Client: My target is the chemotaxis protein deaminase CheD1 from Bacillota: MKKVIGIGEMAISNNHNDTIKTFALGSCVGITAYSPLQKVGGIIHIALPRPARIEDANKRYCYYATTGVPYFIHQFSRKYGCAENELVIRIFGGANSTRQNDTFNVGKRNLEIIQHILNDLNLKIRYAEIGETVSRTIELEVGSGDINIWHQKMII

My starting design is a 94-residue minibinder: SPIREYKEWIIRRLMAGDEVFVIHALSYRSLAELLDQLEIRGFELTLEFDEDYGMYVIKGISPEGKETSLYFLGFTAEDMRRLMREFRRERRRR

Predicted structure:
Amino acid sequence: MKKVIGIGEMAISNNHNDTIKTFALGSCVGITAYSPLQKVGGIIHIALPRPARIEDANKRYCYYATTGVPYFIHQFSRKYGCAENELVIRIFGGANSTRQNDTFNVGKRNLEIIQHILNDLNLKIRYAEIGETVSRTIELEVGSGDINIWHQKMII
Amino acid sequence: SPIREYKEWIIRRLMAGDEVFVIHALSYRSLAELLDQLEIRGFELTLEFDEDYGMYVIKGISPEGKETSLYFLGFTAEDMRRLMREFRRERRRR
Repeated sequence: MKKVIGIGEMAISNNHNDTIKTFALGSCVGITAYSPLQKVGGIIHIALPRPARIEDANKRYCYYATTGVPYFIHQFSRKYGCAENELVIRIFGGANSTRQNDTFNVGKRNLEIIQHILNDLNLKIRYAEIGETVSRTIELEVGSGDINIWHQKMII
Repeated sequence: SPIREYKEWIIRRLMAGDEVFVIHALSYRSLAELLDQLEIRGFELTLEFDEDYGMYVIKGISPEGKETSLYFLGFTAEDMRRLMREFRRERRRR
């Protein structure tokens, strides 16, 4: 009933009693998709914009925006029969680094590429709580499509 | 408490032999406490750098041979040195 996913993982559920939760979205981005018509919802927790190597793209495709986001969206149509254009898309995270240029703000880069990919998929973002210097934890209630959100100051 | 719940979830995943990834959202003390909990449970811990992910990883092997991995996304060598210092402090407090 309670599903918890980590960095580079995803879950989709059609069970109205399920919740899907992911912790500590710092520079990572959580994308939620929800079909109100079919009551199917999911979260993917994206860590990085793109893979450096092809083996990683094939093996750990949910870690990367370029492989994970299309895969996540397509699972709704392929596995659950949801029209992709019915999905309510929300995004969370992509916090700014409080540290020195770490490859130039992974959070911002994640947000930029995710927005681009969703646009290429003809999906509009219904809601975004992104950036700043906070860590976010989110939980999707599959039965309602509601998102619970918690904020923590980035400790470092 | 989301932070406490997160730490408990991490421990359960690591005890199950899963790979877990963390970012700089937990304090060094919190991370050191996690490592201490693994060691108390008999895991032998080794710090490595995983070339495939480009990340530091702490690998654990239990007395029964169960393997687990805790990856540190976005941690520098200095971050890991600070963590290991804090972990050594936790061990001394036992």

How does it sit?

Consultant: Its first helix lies against the target's strands, with Trp9 on a largely nonpolar patch and Glu5 and Arg13 paired with target Lys21 and Glu9. Its first strand reaches target Ile7 and Tyr63, while its Glu19, Asp52 and Asp79 pair with target Arg60, Arg53 and Arg99, respectively. All structures and binding effects here are computed rather than measured. Each step is compared with the working design, the best so far.

Client: Binder Trp9 rests on target Val4, Ile5, Gly6 and Phe23. Is W9T a good or bad idea for binding?

Consultant: Bad idea; predicted binding drops sharply, so Trp9 stays. The variant cannot be placed on the target with confidence. Threonine is probably too small to cover the surface that the broad indole ring buries.

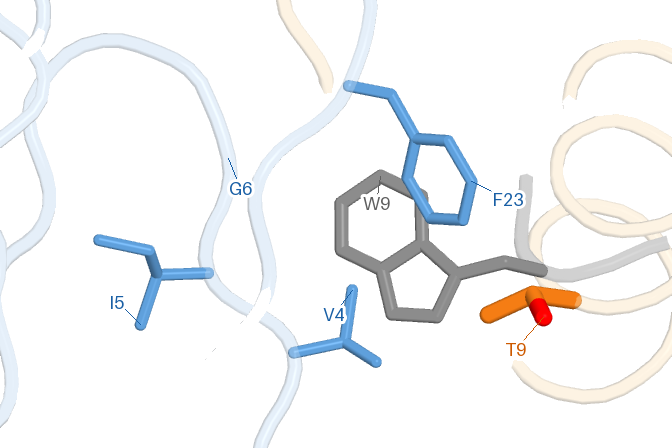
W9T laid onto the earlier design's pose, with the old side chain gray, the new one orange, and target Val4, Ile5, Gly6 and Phe23 blue. Here and below, any dashes link polar atoms that lie close in one sampled model; only those that persist from model to model count as bonds in the text.

Client: Ser27, in a binder loop, touches target Ile155. Can S27N out-bind the working design?

Consultant: No, it is predicted to tie, and serine stays. Asparagine touches the same residue. Binder Ile23 gains target Ile7 and Cys28, while binder Asp52 loses its salt bridge, with no apparent net benefit.

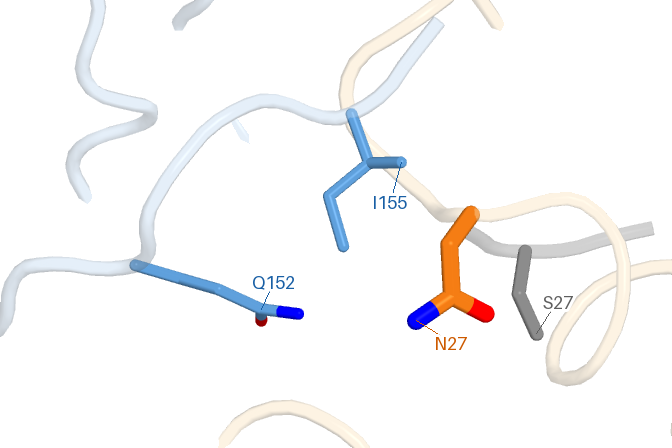
S27N beside target Gln152 and Ile155.

Client: Phe21, on the binder's first strand, lies against target Ile7 and Tyr63. Does F21L favor binding or disfavor it?

Consultant: Neither, the predictions suggest, so it is not kept. Leucine holds Tyr63 but lets go of Ile7, which implies that the aromatic ring is dispensable.

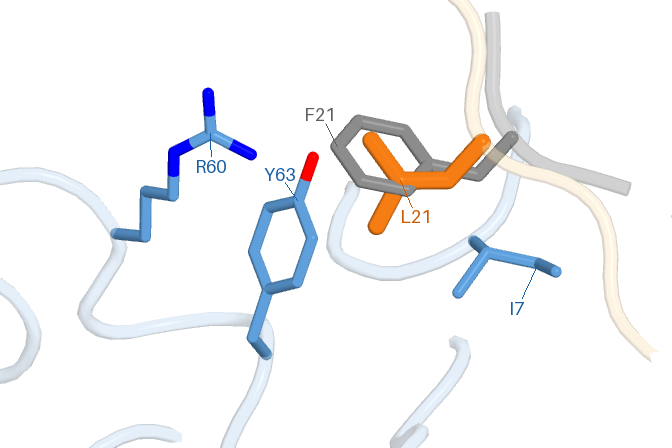
F21L with target Ile7, Arg60 and Tyr63.

Client: Pro2 starts the binder's first helix and touches target Trp150. P2I: good idea or bad?

Consultant: Good idea; predicted affinity rises greatly, and P2I enters the working design. Isoleucine keeps Trp150 and adds target Phe23, Thr137 and Gln152. It likely fills a nonpolar patch that proline's compact ring cannot span.

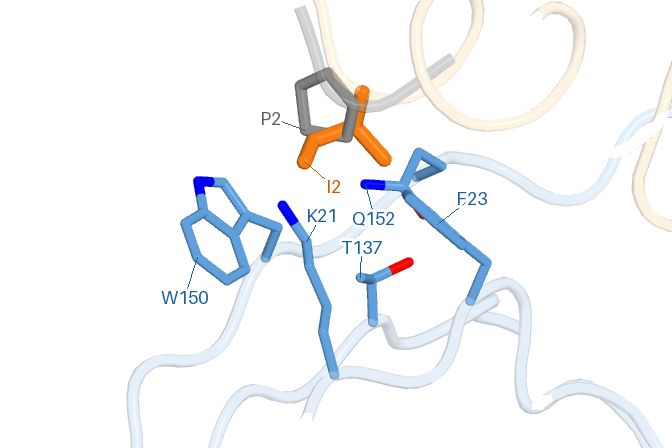
P2I among target Lys21, Phe23, Thr137, Trp150 and Gln152.

Client: Back to binder Phe21, against target Ile7 and Tyr63. Can F21T beat the working design?

Consultant: Yes, it is predicted to, and it is carried forward. Threonine keeps both contacts and hydrogen-bonds to Tyr63. Binder Ile23 also gains target Ala24, and binder Tyr53 gains target Asp56. Either the compact shape or the hydroxyl could be helping.

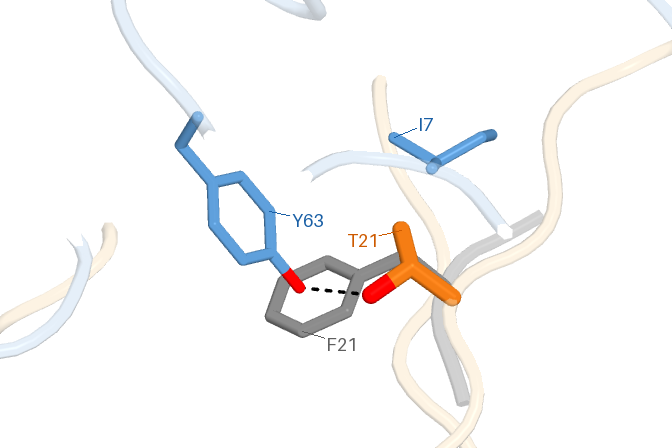
F21T with target Ile7 and Tyr63.

Client: Met55, on the binder's third strand, only grazes target Tyr63. Does M55E help binding or hurt it?

Consultant: It helps predicted binding and joins the working design. Glutamate forms a salt bridge with target Arg60, although binder Tyr53 loses its hydrogen bond to that arginine and binder Ile23 leaves target Ala24. The new charge pair plausibly outweighs those losses.

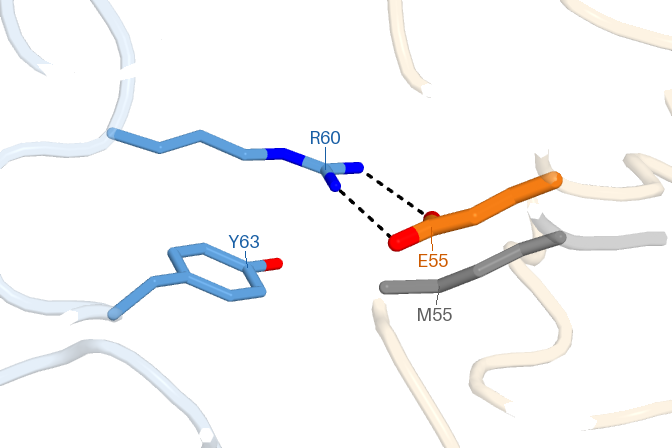
M55E near target Arg60 and Tyr63.

Client: Glu19, on the binder's first strand, also pairs with target Arg60. Is E19Y a good or bad idea?

Consultant: Bad idea; computed binding falls, and Glu19 stays. Tyrosine gives up the salt bridge and merely brushes target Tyr63, though binder Trp9 regains contact with target Phe23. A bulky neutral ring may suit this positively charged area less well than an acid.

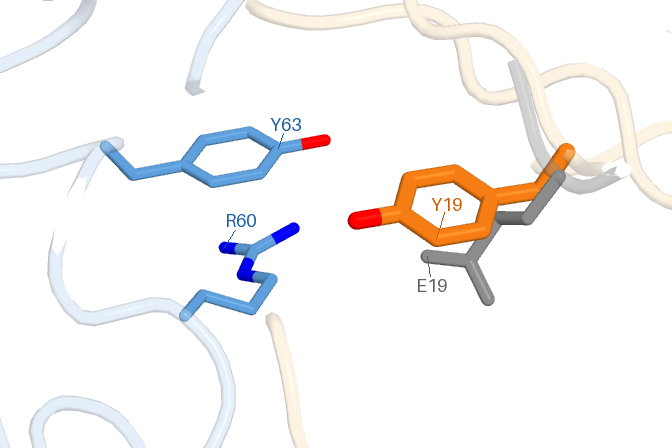
E19Y beside target Arg60 and Tyr63.

Client: Binder loop residue Ile23 now contacts target Ile7 and Cys28. Can I23S out-bind the working design?

Consultant: Yes, in the predictions it can, so it is adopted. Serine only skims target Ile7 and Ala24, but binder Tyr53 gains target Lys59 and binder Leu73 gains target Ala47. Serine's own contacts don't explain the gain; perhaps less bulk lets other parts settle closer.

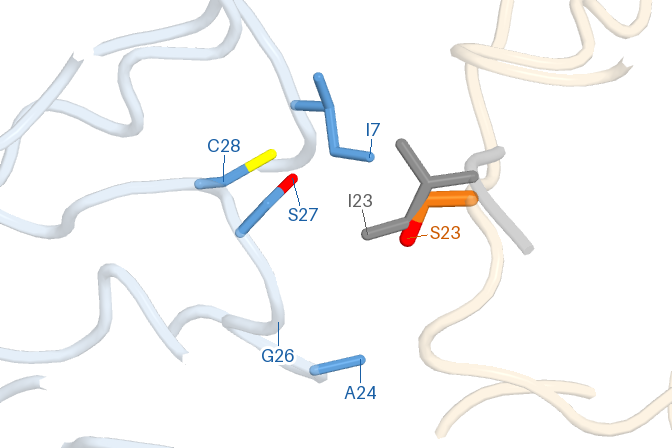
I23S with target Ile7, Ala24, Gly26, Ser27 and Cys28.

Client: Binder Ile2 sits against target Phe23, Thr137 and Trp150. Does I2V favor binding or disfavor it?

Consultant: Neither, as modelled, so Ile2 remains. Valine keeps those partners and adds target Gln152, while binder Tyr53 slips off target Lys59. A slightly shorter hydrophobic side chain seems sufficient.

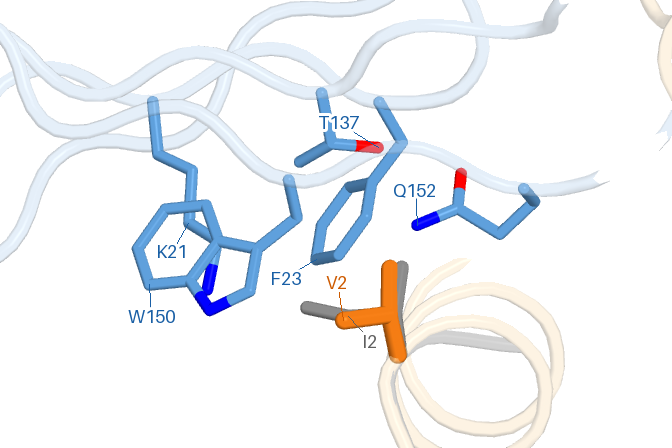
I2V among target Lys21, Phe23, Thr137, Trp150 and Gln152.

Client: Tyr53, in a binder loop, leans on target Asp56, Lys59 and Arg60. Y53R: good idea or bad?

Consultant: Neither, really. Predicted binding holds steady, and tyrosine stays. The new arginine lies against target Arg60, bringing like charges together, and hydrogen-bonds to target Tyr63. That tyrosine trades its hydrogen bond with binder Thr21 for one with binder Glu55 and also meets binder Leu73. These gains may offset the repulsion.

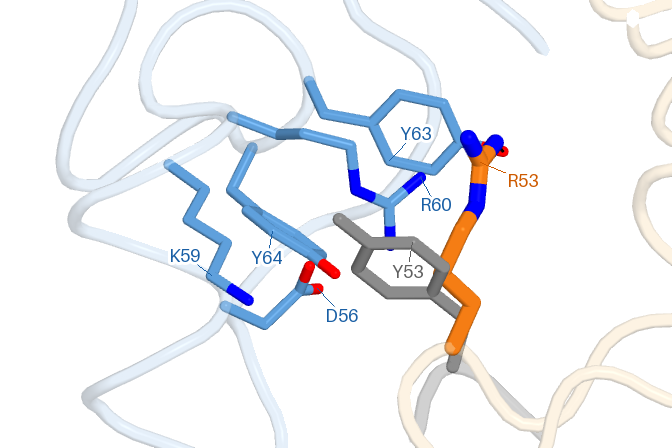
Y53R with target Asp56, Lys59, Arg60, Tyr63 and Tyr64.

Client: Again binder Ile2, on target Phe23, Thr137 and Trp150. Can I2L beat the working design?

Consultant: No, the prediction is a tie, and Ile2 stays. Like valine, leucine covers the same patch plus target Gln152, and binder Tyr53 loses target Lys59. Nonpolar character appears to matter more here than where the side chain branches.

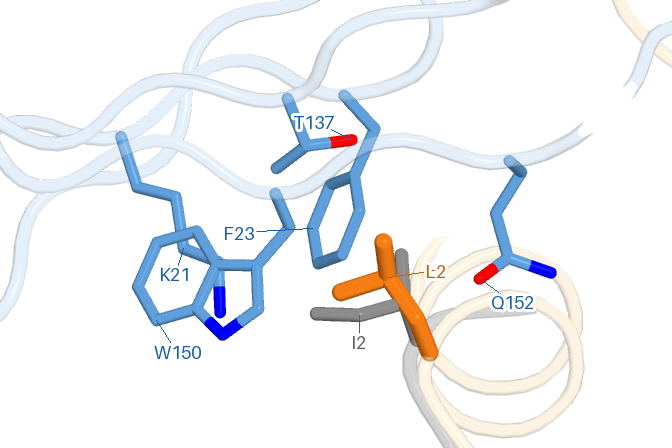
I2L among target Lys21, Phe23, Thr137, Trp150 and Gln152.

Client: Binder Thr21 touches target Ile7 and Tyr63, hydrogen-bonding to the latter. Does T21V help or hurt?

Consultant: Neither, by the predictions, so threonine remains. Valine keeps both contacts without the hydrogen bond. Binder Glu55 bonds to Tyr63 instead, and binder Tyr53 leaves target Lys59. Since valine matches threonine while leucine only matches phenylalanine, a small side chain branched near the backbone is probably what counts.

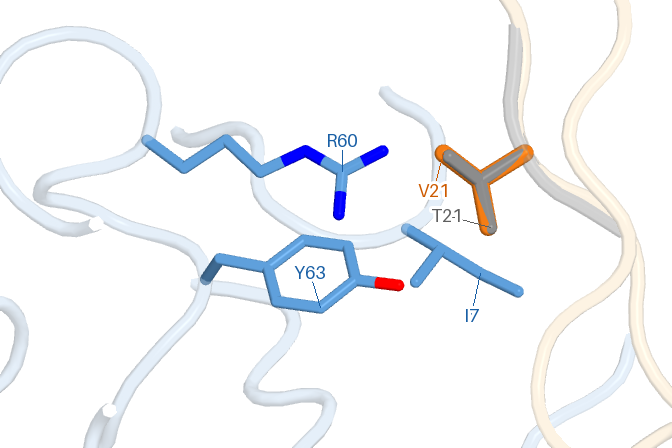
T21V with target Ile7, Arg60 and Tyr63.

Client: Arg13, on the binder's first helix, forms a salt bridge with target Glu9. Is R13I a good or bad idea?

Consultant: Bad idea; predicted binding falls steeply, and Arg13 is retained. No reliable bound arrangement emerges. Isoleucine cannot pair with Glu9, so the helix presumably loses an anchor.

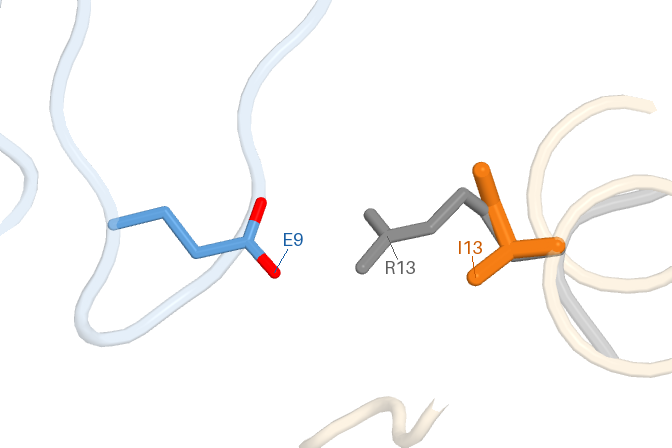
R13I laid onto the earlier design's pose, with target Glu9.

Client: Back to binder Glu19 and its salt bridge with target Arg60. Can E19D out-bind the working design?

Consultant: No, it is expected to tie, so Glu19 stays. The shorter aspartate loses the bridge and just brushes target Glu9, while binder Tyr53 loses target Lys59. The missing bridge alone therefore seems not to explain E19Y; keeping the charge or avoiding bulk may matter more.

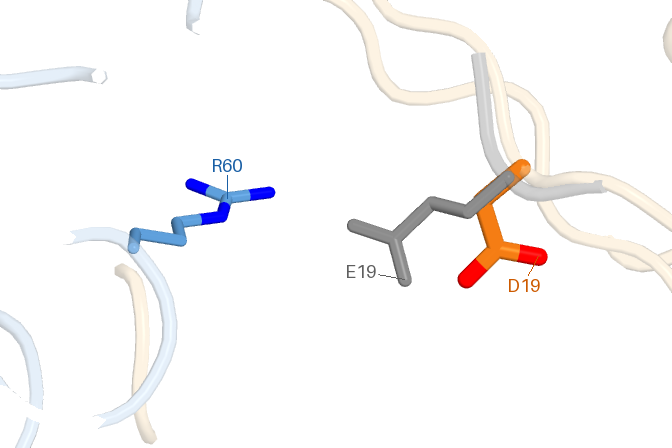
E19D near target Arg60.

Client: Arg82, on the binder's third helix, has only a glancing contact with target Ile156. Does R82K favor binding or disfavor it?

Consultant: Neither, as computed, and arginine stays. Lysine finds no lasting partner, and binder Tyr53 again leaves target Lys59. The position looks peripheral.

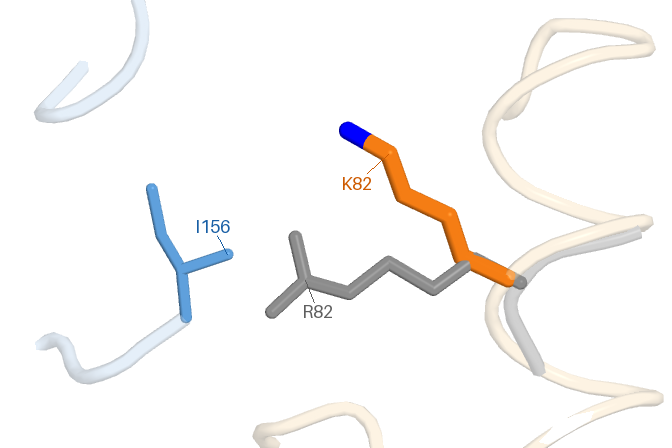
R82K near target Ile156.

Client: Binder Tyr53 again, against target Asp56, Lys59 and Arg60. Y53E: good idea or bad?

Consultant: Neither; predicted affinity is about level, so tyrosine remains. Glutamate still lies against Arg60 and forms salt bridges with it and Lys59, but binder Asp52 loses its bridge to target Arg53. That loss, or the cost of stripping water from the charges, may cancel the gain.

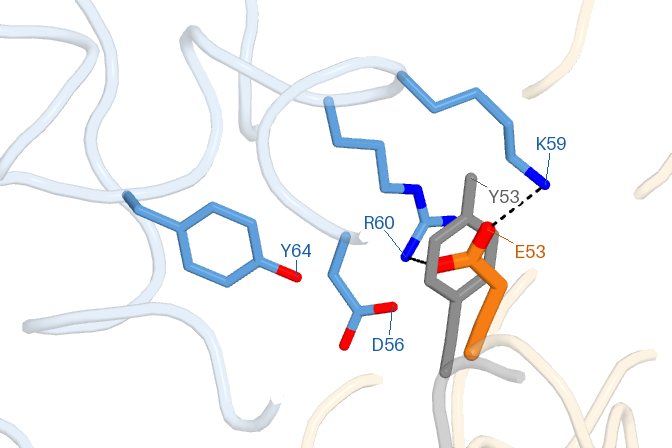
Y53E with target Asp56, Lys59, Arg60 and Tyr64.

Client: Tyr28, on the binder's second helix, rests on target Ile156. Can Y28V beat the working design?

Consultant: No, it ties in the predictions and is not kept. Valine makes no stable contact with the target, and binder Tyr53 loses target Lys59. The ring's contact with Ile156 apparently adds little.

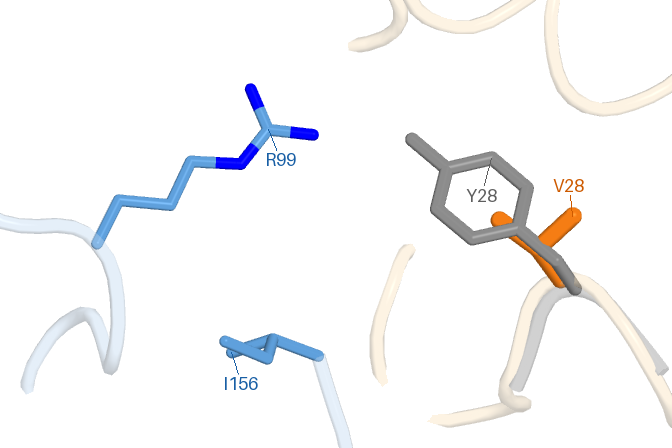
Y28V with target Arg99 and Ile156.

Client: Which design ranks highest overall?

Consultant: The working design with P2I/F21T/I23S/M55E, which has a confidently modelled interface and is predicted to bind far better than the start: SIIREYKEWIIRRLMAGDEVTVSHALSYRSLAELLDQLEIRGFELTLEFDEDYGEYVIKGISPEGKETSLYFLGFTAEDMRRLMREFRRERRRR

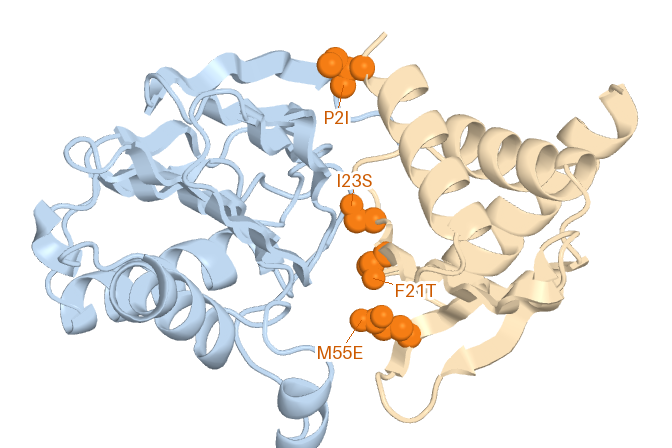
The final complex, with the target pale blue, the binder pale orange and the P2I/F21T/I23S/M55E side chains as orange spheres.

Client: So what does this target want from a binder?

Consultant: The predictions favor a firmly anchored first helix. That means binder Trp9 over target Val4, Ile5 and Gly6, binder Arg13 paired with target Glu9, and isoleucine, valine or leucine at binder position 2 against target Phe23, Thr137 and Trp150.

Elsewhere on the binder, they favor threonine or valine at 21, facing target Ile7 and Tyr63, a small serine over isoleucine at 23, and acidic residues at 19 and 55, near target Arg60. Binder positions 27, 28, 53 and 82 tolerate the mutations tried, and extra salt bridges at 53 bring no predicted gain.

They argue against shrinking binder Trp9 to threonine, replacing Arg13 with a nonpolar residue such as isoleucine, putting tyrosine at 19, or leaving proline at 2.